The surface that the nanobody covers on its target, a phage protein, is assembled from a helical segment, parts of the strands and nearby loops. It mixes aliphatic and aromatic side chains with charged ones.

The target sequence, possibly one domain of the protein, is: MTRLPHSLEPKIIHKPRPTQDNPDARDACYIAAWREYDERGKCHFRSVVCSINKHGKLAAYTRTKKALLAAHKDCLDILVYMGRLNSIDLK

The starting nanobody is: EVQLVESGGGLVQAGGSLRLSCAASGSISSIYATGWYRQAPGKQRVVVASISSGGITRYSNSVKGRFTISRDNAKNTVYLQMNSLKPEDTAVYYCWLLDSLWHFYWGQGTQVTVSS

Predicted starting complex, target first:
């Protein structure tokens, strides 16, 4: 399945982070996820997760956004042309 | 794996026309978009035109009204009709294909030279 332009934007997820005092505690994280296919056609699922609670929202966003951009480096200009990526994110 | 082969480049006088072809072969997944970019020596590549799987075309401002992209699905071929050519259009032209799994392919390029 394809990922549309919003899939090139990291998403916030909430991961379970239970503690003795709060078994329902959750950790807010940014996640970047994508698929890569090797020359044999084998699919490799890739992801980067960065905790907002540990690193702060800006740092978690920046780290996961960089991973998405790096994974698509050979077509970033075409993604901008097609409206799938904001050109300011390349600067 | 997809292979793209461009043809149709050459030398033409300003005001002239050329038609580029891009033949696609191999195991092509669902196509998201295909198109052309060009690169002049020492410059960054520039997207020239695209056509989506639904047939929506887009052009850069520098070629609007002069270039037309089209697709022949029966031949798995994409064309770029280039009219009213200018010396500024001189570049190596590459076709590209982006599939629905975000795989990006491009060909070897075809040289277009427009003399004054």
């Amino acid at each position: 399945m394809t990922r549309l332009p919003h899939s090139l934007e990291p998403k916030i997820i909430h991961k379970p982070r239970p503690t003795q005092d709060n078994p329902d505690a959750r950790d807010a994280c940014y996640i970047a996820a994508w698929r890569e296919y090797d020359e044999r056609g084998k699919c490799h699922f890739r992801s980067v997760v960065c905790s907002i609670n540990k690193h702060g929202k800006l740092a978690a966003y920046t780290r996961t956004k960089k991973a998405l951009l790096a994974a698509h480096k050979d077509c970033l200009d075409i993604l901008v042309y097609m409206g799938r990526l904001n050109s300011i994110d390349l600067k | 794996e997809v292979q793209l082969v461009e043809s149709g480049g050459g030398l033409v006088q300003a005001g002239g026309s050329l038609r580029l072809s891009c033949a696609a072969s191999g195991s092509i997944s669902s196509i998201y978009a295909t198109g052309w970019y060009r690169q002049a020596p020492g410059k960054q590549r520039v997207v020239v035109a695209s056509i989506s799987s639904g047939g929506i075309t887009r052009y850069s401002n520098s070629v609007k009204g002069r270039f037309t992209i089209s697709r022949d699905n029966a031949k798995n071929t994409v064309y770029l009709q280039m009219n009213s050519l200018k010396p500024e259009d001189t570049a190596v032209y590459y076709c590209w294909l982006l599939d629905s799994l975000w795989h990006f392919y491009w060909g070897q390029g075809t040289q277009v030279t427009v003399s004054s």

Numbering runs sequentially along each chain and follows no antibody scheme. The target presents H72, I78, L79, Y81 and M82 on helix, R35, E36 and Y37 on a strand, and H6, L8, C75 and R84 on loops. All structures and outcomes here are computed predictions, not measurements. Each step changes binder residues in the parent sequence, meaning the best design so far. At first this is the starting nanobody, which has no reliable placement on the target.

Grafting W96->Q/F104->Y onto the parent sequence is predicted to loosen its grip. Both CDR3 side chains become more polar, but neither design docks with confidence, so contacts cannot explain the loss.

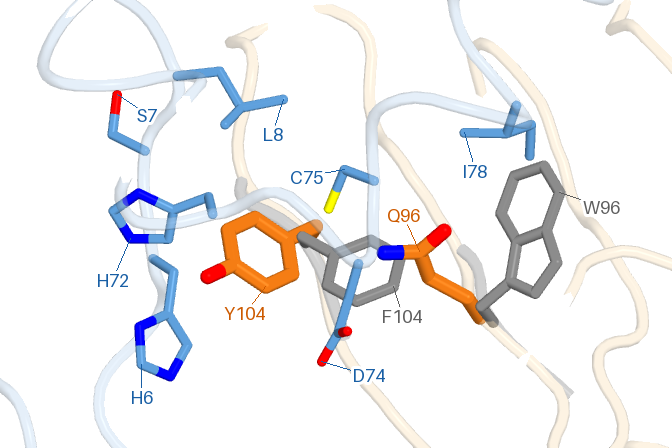
W96->Q/F104->Y near target H72, C75 and I78, with the old binder overlaid on the new pose, old side chains gray, new ones orange and target residues blue. The close-ups each come from a single predicted structure, whose polar contacts are dashed; some don't hold up in repeat predictions, and the text doesn't count them.

Were the binder to take on W102->K, the expected result would be weaker binding. A flexible cation replaces a broad aromatic ring in CDR3, and the placement remains uncertain.

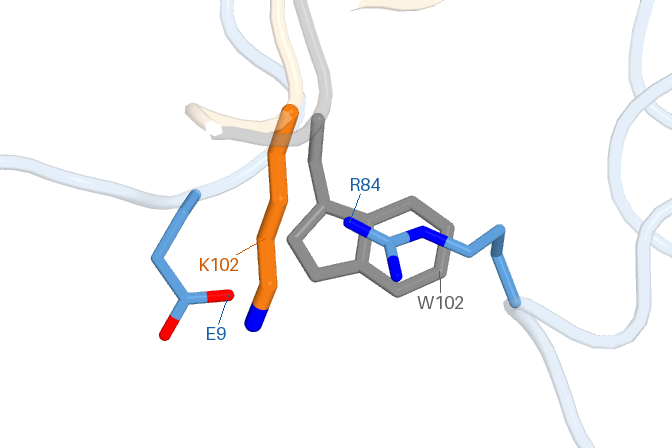
W102->K, overlaid on the new pose, with target E9 and R84.

The computed verdict on W96->F/L98->K/S100->N is that binding worsens. CDR3 gets a smaller ring, a charge in place of leucine and an amide in place of a hydroxyl, again with no dependable structure to interpret.

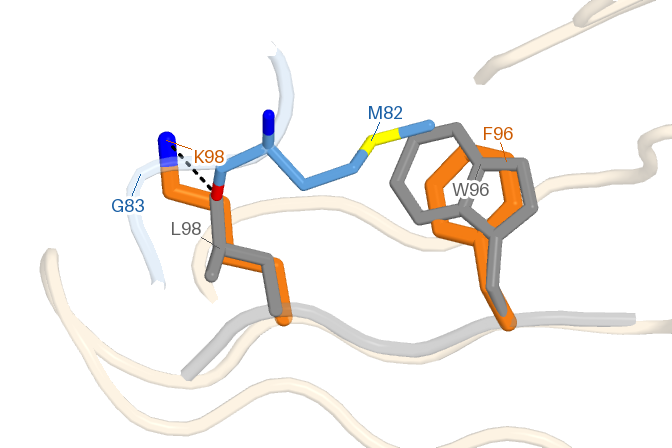
W96->F/L98->K, overlaid on the new pose, with target M82 and G83.

Once R58->Y/Y59->I is introduced, the modelled interaction weakens. This stretch of CDR2 loses its positive charge and becomes more hydrophobic without finding a defined site.

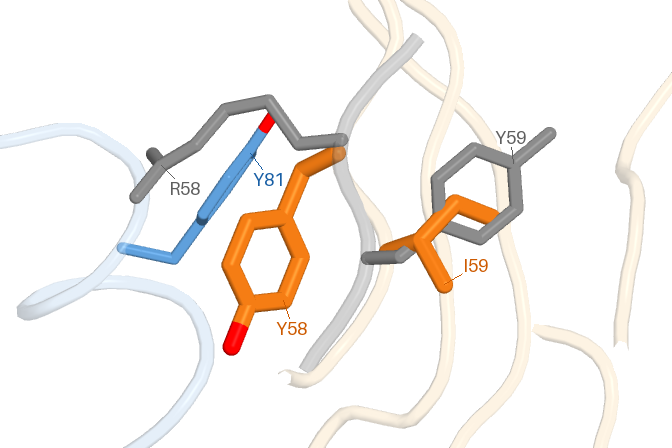
R58->Y/Y59->I, overlaid on the new pose, with target Y81.

The interaction between the target and the S50->L/R58->I variant is predicted to suffer. Two polar CDR2 residues turn aliphatic, and the complex stays too ill-defined to show why that hurts.

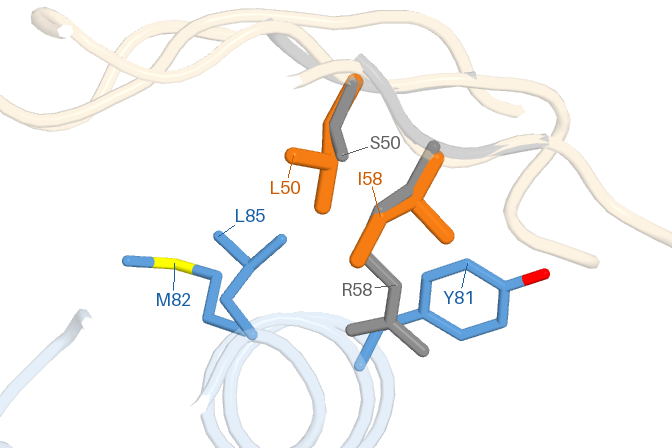
S50->L/R58->I, overlaid on the new pose, with target Y81, M82 and L85.

Grafting L101->E/W102->Y/H103->F onto the parent sequence leaves its predicted grip about the same. CDR3 contacts do emerge: Y102 lies against target L4 and F103 against target Y37, while E101 has no lasting partner. The changes are not kept.

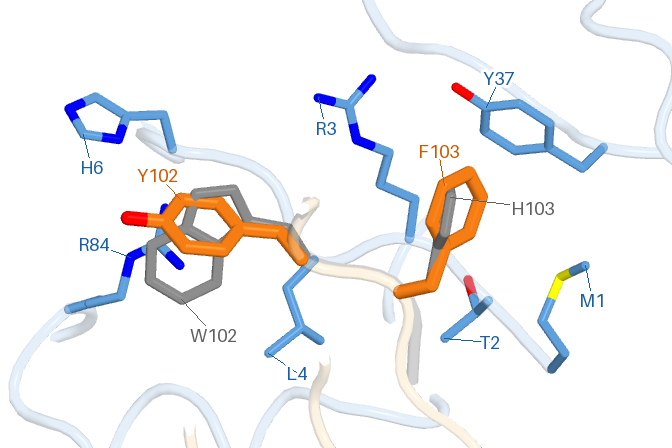
W102->Y/H103->F, overlaid on the new pose, with target L4, H6, Y37 and R84.

Were the binder to adopt Y32->W/S50->K, binding would be expected to decline. Neither the larger CDR1 ring nor the new CDR2 charge can be placed reliably, and the starting nanobody remains the parent sequence.

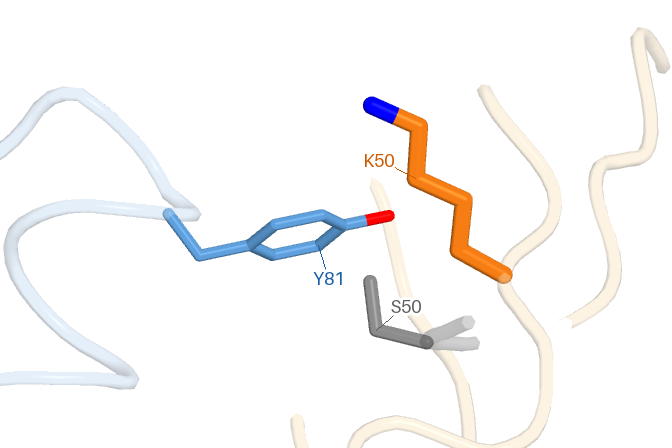
S50->K with target Y81.

For W102->Y alone, the computed verdict is improved binding, and the change is carried forward. Where the tryptophan design had no settled position, the tyrosine nestles among target P5, H6, L8, H72 and L79, and hydrogen-bonds to target R84 and the backbone of target H6. A ring tipped with a hydroxyl plausibly suits a hydrophobic recess with polar edges. The same tyrosine brought no gain alongside E101 and F103, suggesting that one or both offset it.

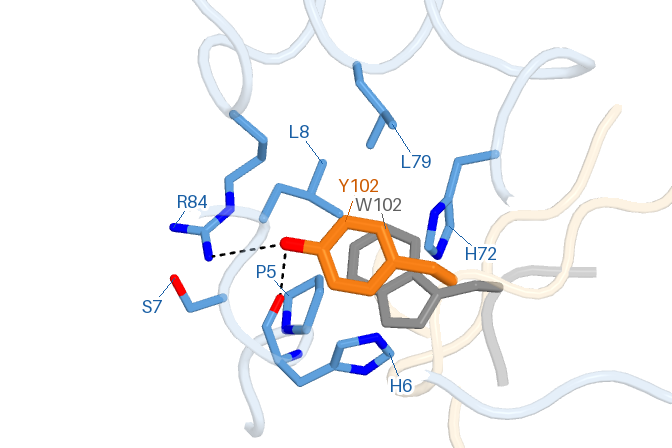
W102->Y among target P5, H6, L8, H72, L79 and R84.

Once H103->F is introduced, the predicted interaction weakens. The histidine touches target R35 and Y37 and hydrogen-bonds to the R35 backbone. Phenylalanine cannot make that bond, and rests on target M1, R3 and Y37 as the binder shifts. Binder R45 and L98 gain contacts, but Y32, A33 and Y102 part from target R84, M82 and L8, respectively. The histidine may therefore help hold the loop in register.

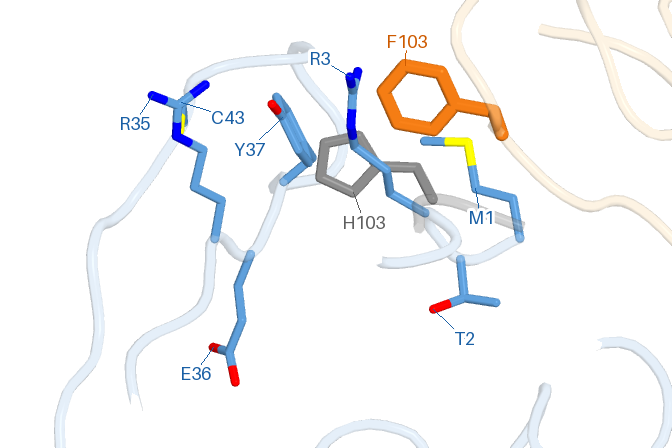
H103->F with target M1, R3, R35 and Y37.

The interaction between the target and the S29->D/L98->M/F104->W variant is predicted to suffer badly. In the parent sequence, F104 covers target D74, C75 and I78, L98 grazes target C75 and L79, and S29 in CDR1 has no stable contact. The variant no longer docks convincingly. Crowding by the longer or bulkier CDR3 residues is possible, though no single change can be blamed.

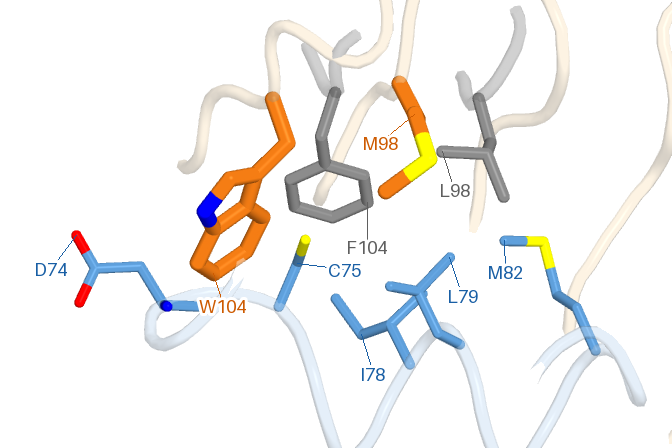
L98->M/F104->W with target D74, C75, I78 and L79.

Grafting R58->Y onto the parent sequence greatly loosens its modelled grip. The CDR2 arginine lies against target Y81, hydrogen-bonding to it through its own backbone and reaching the Y81 backbone with its side chain. With tyrosine, the defined placement disappears. A rigid ring probably cannot reproduce the reach and donor geometry of arginine.

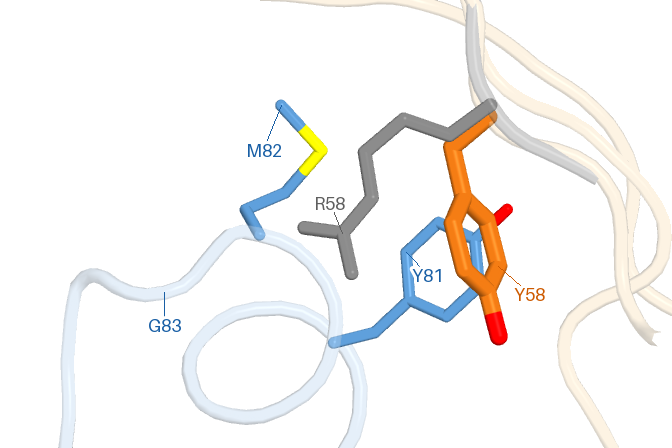
R58->Y, overlaid on the earlier pose, with target Y81, M82 and G83.

Were the binder to take on Y59->N/S100->D/L101->I, the predicted result would be better binding, so all three enter the parent sequence. L101 only brushes target H6 and R35, whereas the branched isoleucine lies along the target strand at R35, E36 and Y37. Binder positions 59 and 100 stay marginal. Binder D99 gains a hydrogen bond to target Y37, and L98 and Y102 settle against target C75 and R84. In exchange, H103 loses its bond to target R35, and W106 leaves target D74. A better fit to the strand is a reasonable explanation, but isoleucine is not tested alone.

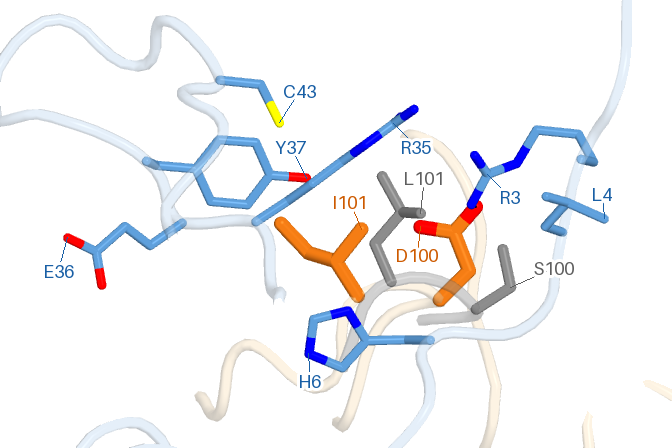
S100->D/L101->I with target R3, H6, R35, E36 and Y37.

The computed verdict on Y102->E is much worse binding. Glutamate still touches target L8 and H72, even hydrogen-bonding to H72, but gives up the tyrosine's contacts with target H6, L79 and R84. The links from binder L98 to target C75 and from D99 to target Y37 also go, and new contacts by binder S50 and W106 do not compensate. The recess seems to need a ring to fill it and to accommodate a charge poorly.

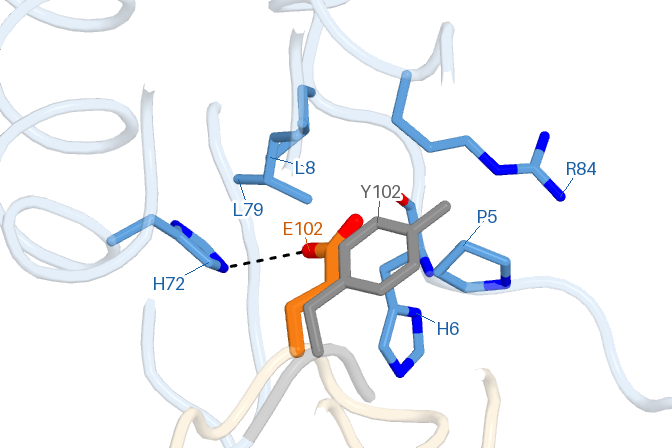
Y102->E among target H6, L8, H72, L79 and R84.

Once R58->L/I101->L is introduced, the interaction is expected to weaken. L58 keeps the packing and backbone-mediated bond to target Y81, but has no side-chain donor. L101 holds target R35 while releasing E36 and Y37. Binder D99 loses its bond to target Y37, and Y102 its packing on target R84. Either change could be responsible.

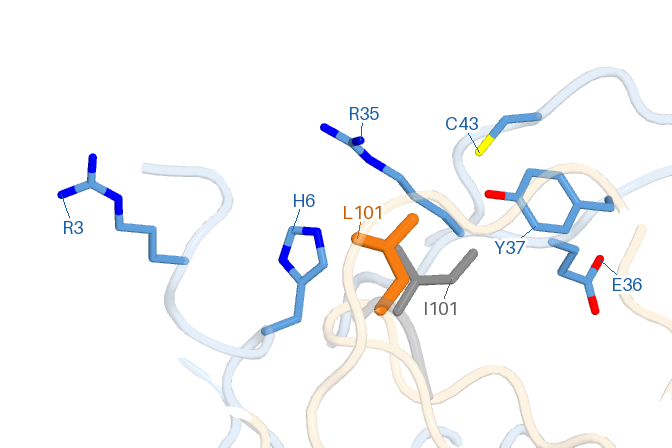
I101->L with target R35, E36 and Y37.

The interaction between the target and the S53->D/F104->P variant is predicted to benefit, and both changes are kept. Position 53 in CDR2 has no lasting contact before or after. Proline touches only target C75, where phenylalanine also reached D74 and I78, and the hydrogen bond to target R84 passes from binder Y102 to Y32. These contacts do not readily explain the gain. Proline may stiffen CDR3 favorably, or aspartate may act through longer-range electrostatics.

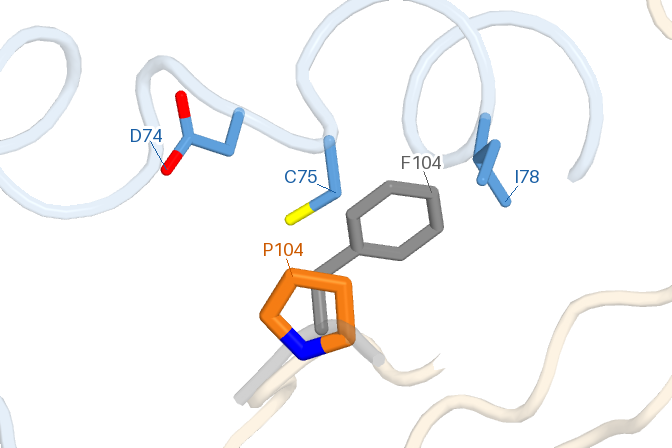
F104->P with target D74, C75 and I78.

Grafting L98->V/D99->G/D100->N onto the parent sequence sharply loosens its predicted grip. Leucine spans target C75, I78 and L79, but the shorter valine reaches only I78. Glycine forfeits the bond to target Y37 and may slacken the loop. N100, unlike the peripheral aspartate, rests on target P5 and bonds to the backbones of target R3 and H6. Elsewhere, the bond to target R84 returns from Y32 to Y102, P104 gains target D74, and I101 loses target E36. The new contacts apparently cannot repay the losses on helix and strand.

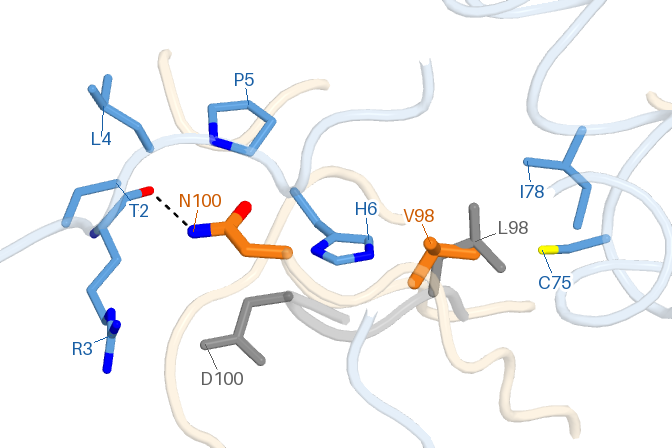
L98->V/D100->N with target R3, P5, H6, C75 and I78.

Were the binder to adopt R58->I/I101->Y, the modelled result would be weaker binding. I58 stays on target Y81 but lacks the arginine's side-chain hydrogen bond and its contact with target M82. Y101 keeps target R35 while trading E36 and Y37 for H6 and C43. Binder W96 and L98 slip off target M82 and L79, although W106 gains target I78. The effects of the two changes cannot be separated.

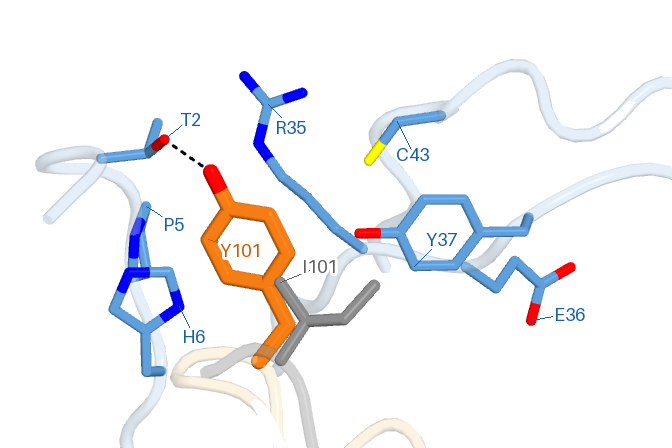
I101->Y with target H6, R35, E36, Y37 and C43.

The best design carries S53->D/Y59->N/S100->D/L101->I/W102->Y/F104->P. It has a confidently modelled interface and is predicted to bind far better than the starting nanobody.

Its sequence is: EVQLVESGGGLVQAGGSLRLSCAASGSISSIYATGWYRQAPGKQRVVVASISDGGITRNSNSVKGRFTISRDNAKNTVYLQMNSLKPEDTAVYYCWLLDDIYHPYWGQGTQVTVSS

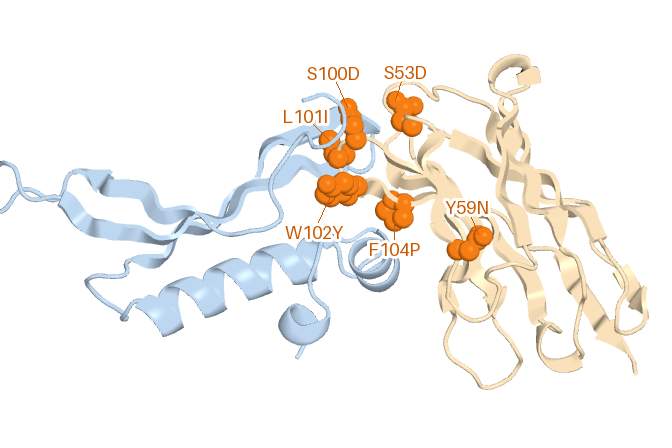
The whole final complex, with the target pale blue, the binder pale orange and side chains that differ from the start as orange spheres.

The predictions favor a binder that covers the target's hydrophobic helical face and secures its edges with polar bonds. Binder A33, V47, W96 and L98 together cover target I78, L79, Y81 and M82, while framework R45 forms a salt bridge with target D77 and Y32 bonds to target R84. The clearest preferences, each isolated by a single change, are tyrosine at 102 for the recess lined by target H6, L8, H72 and L79, arginine at 58 against target Y81, and histidine at 103 beside target Y37. Combined changes more tentatively support leucine at 98, a hydrogen-bonding aspartate at 99, isoleucine at 101 along the strand and a compact proline at 104. The predictions disfavor a charge or tryptophan at 102, aromatic or aliphatic replacements at 58, phenylalanine at 103 and, less certainly, shortening 98 and 99 or enlarging 104.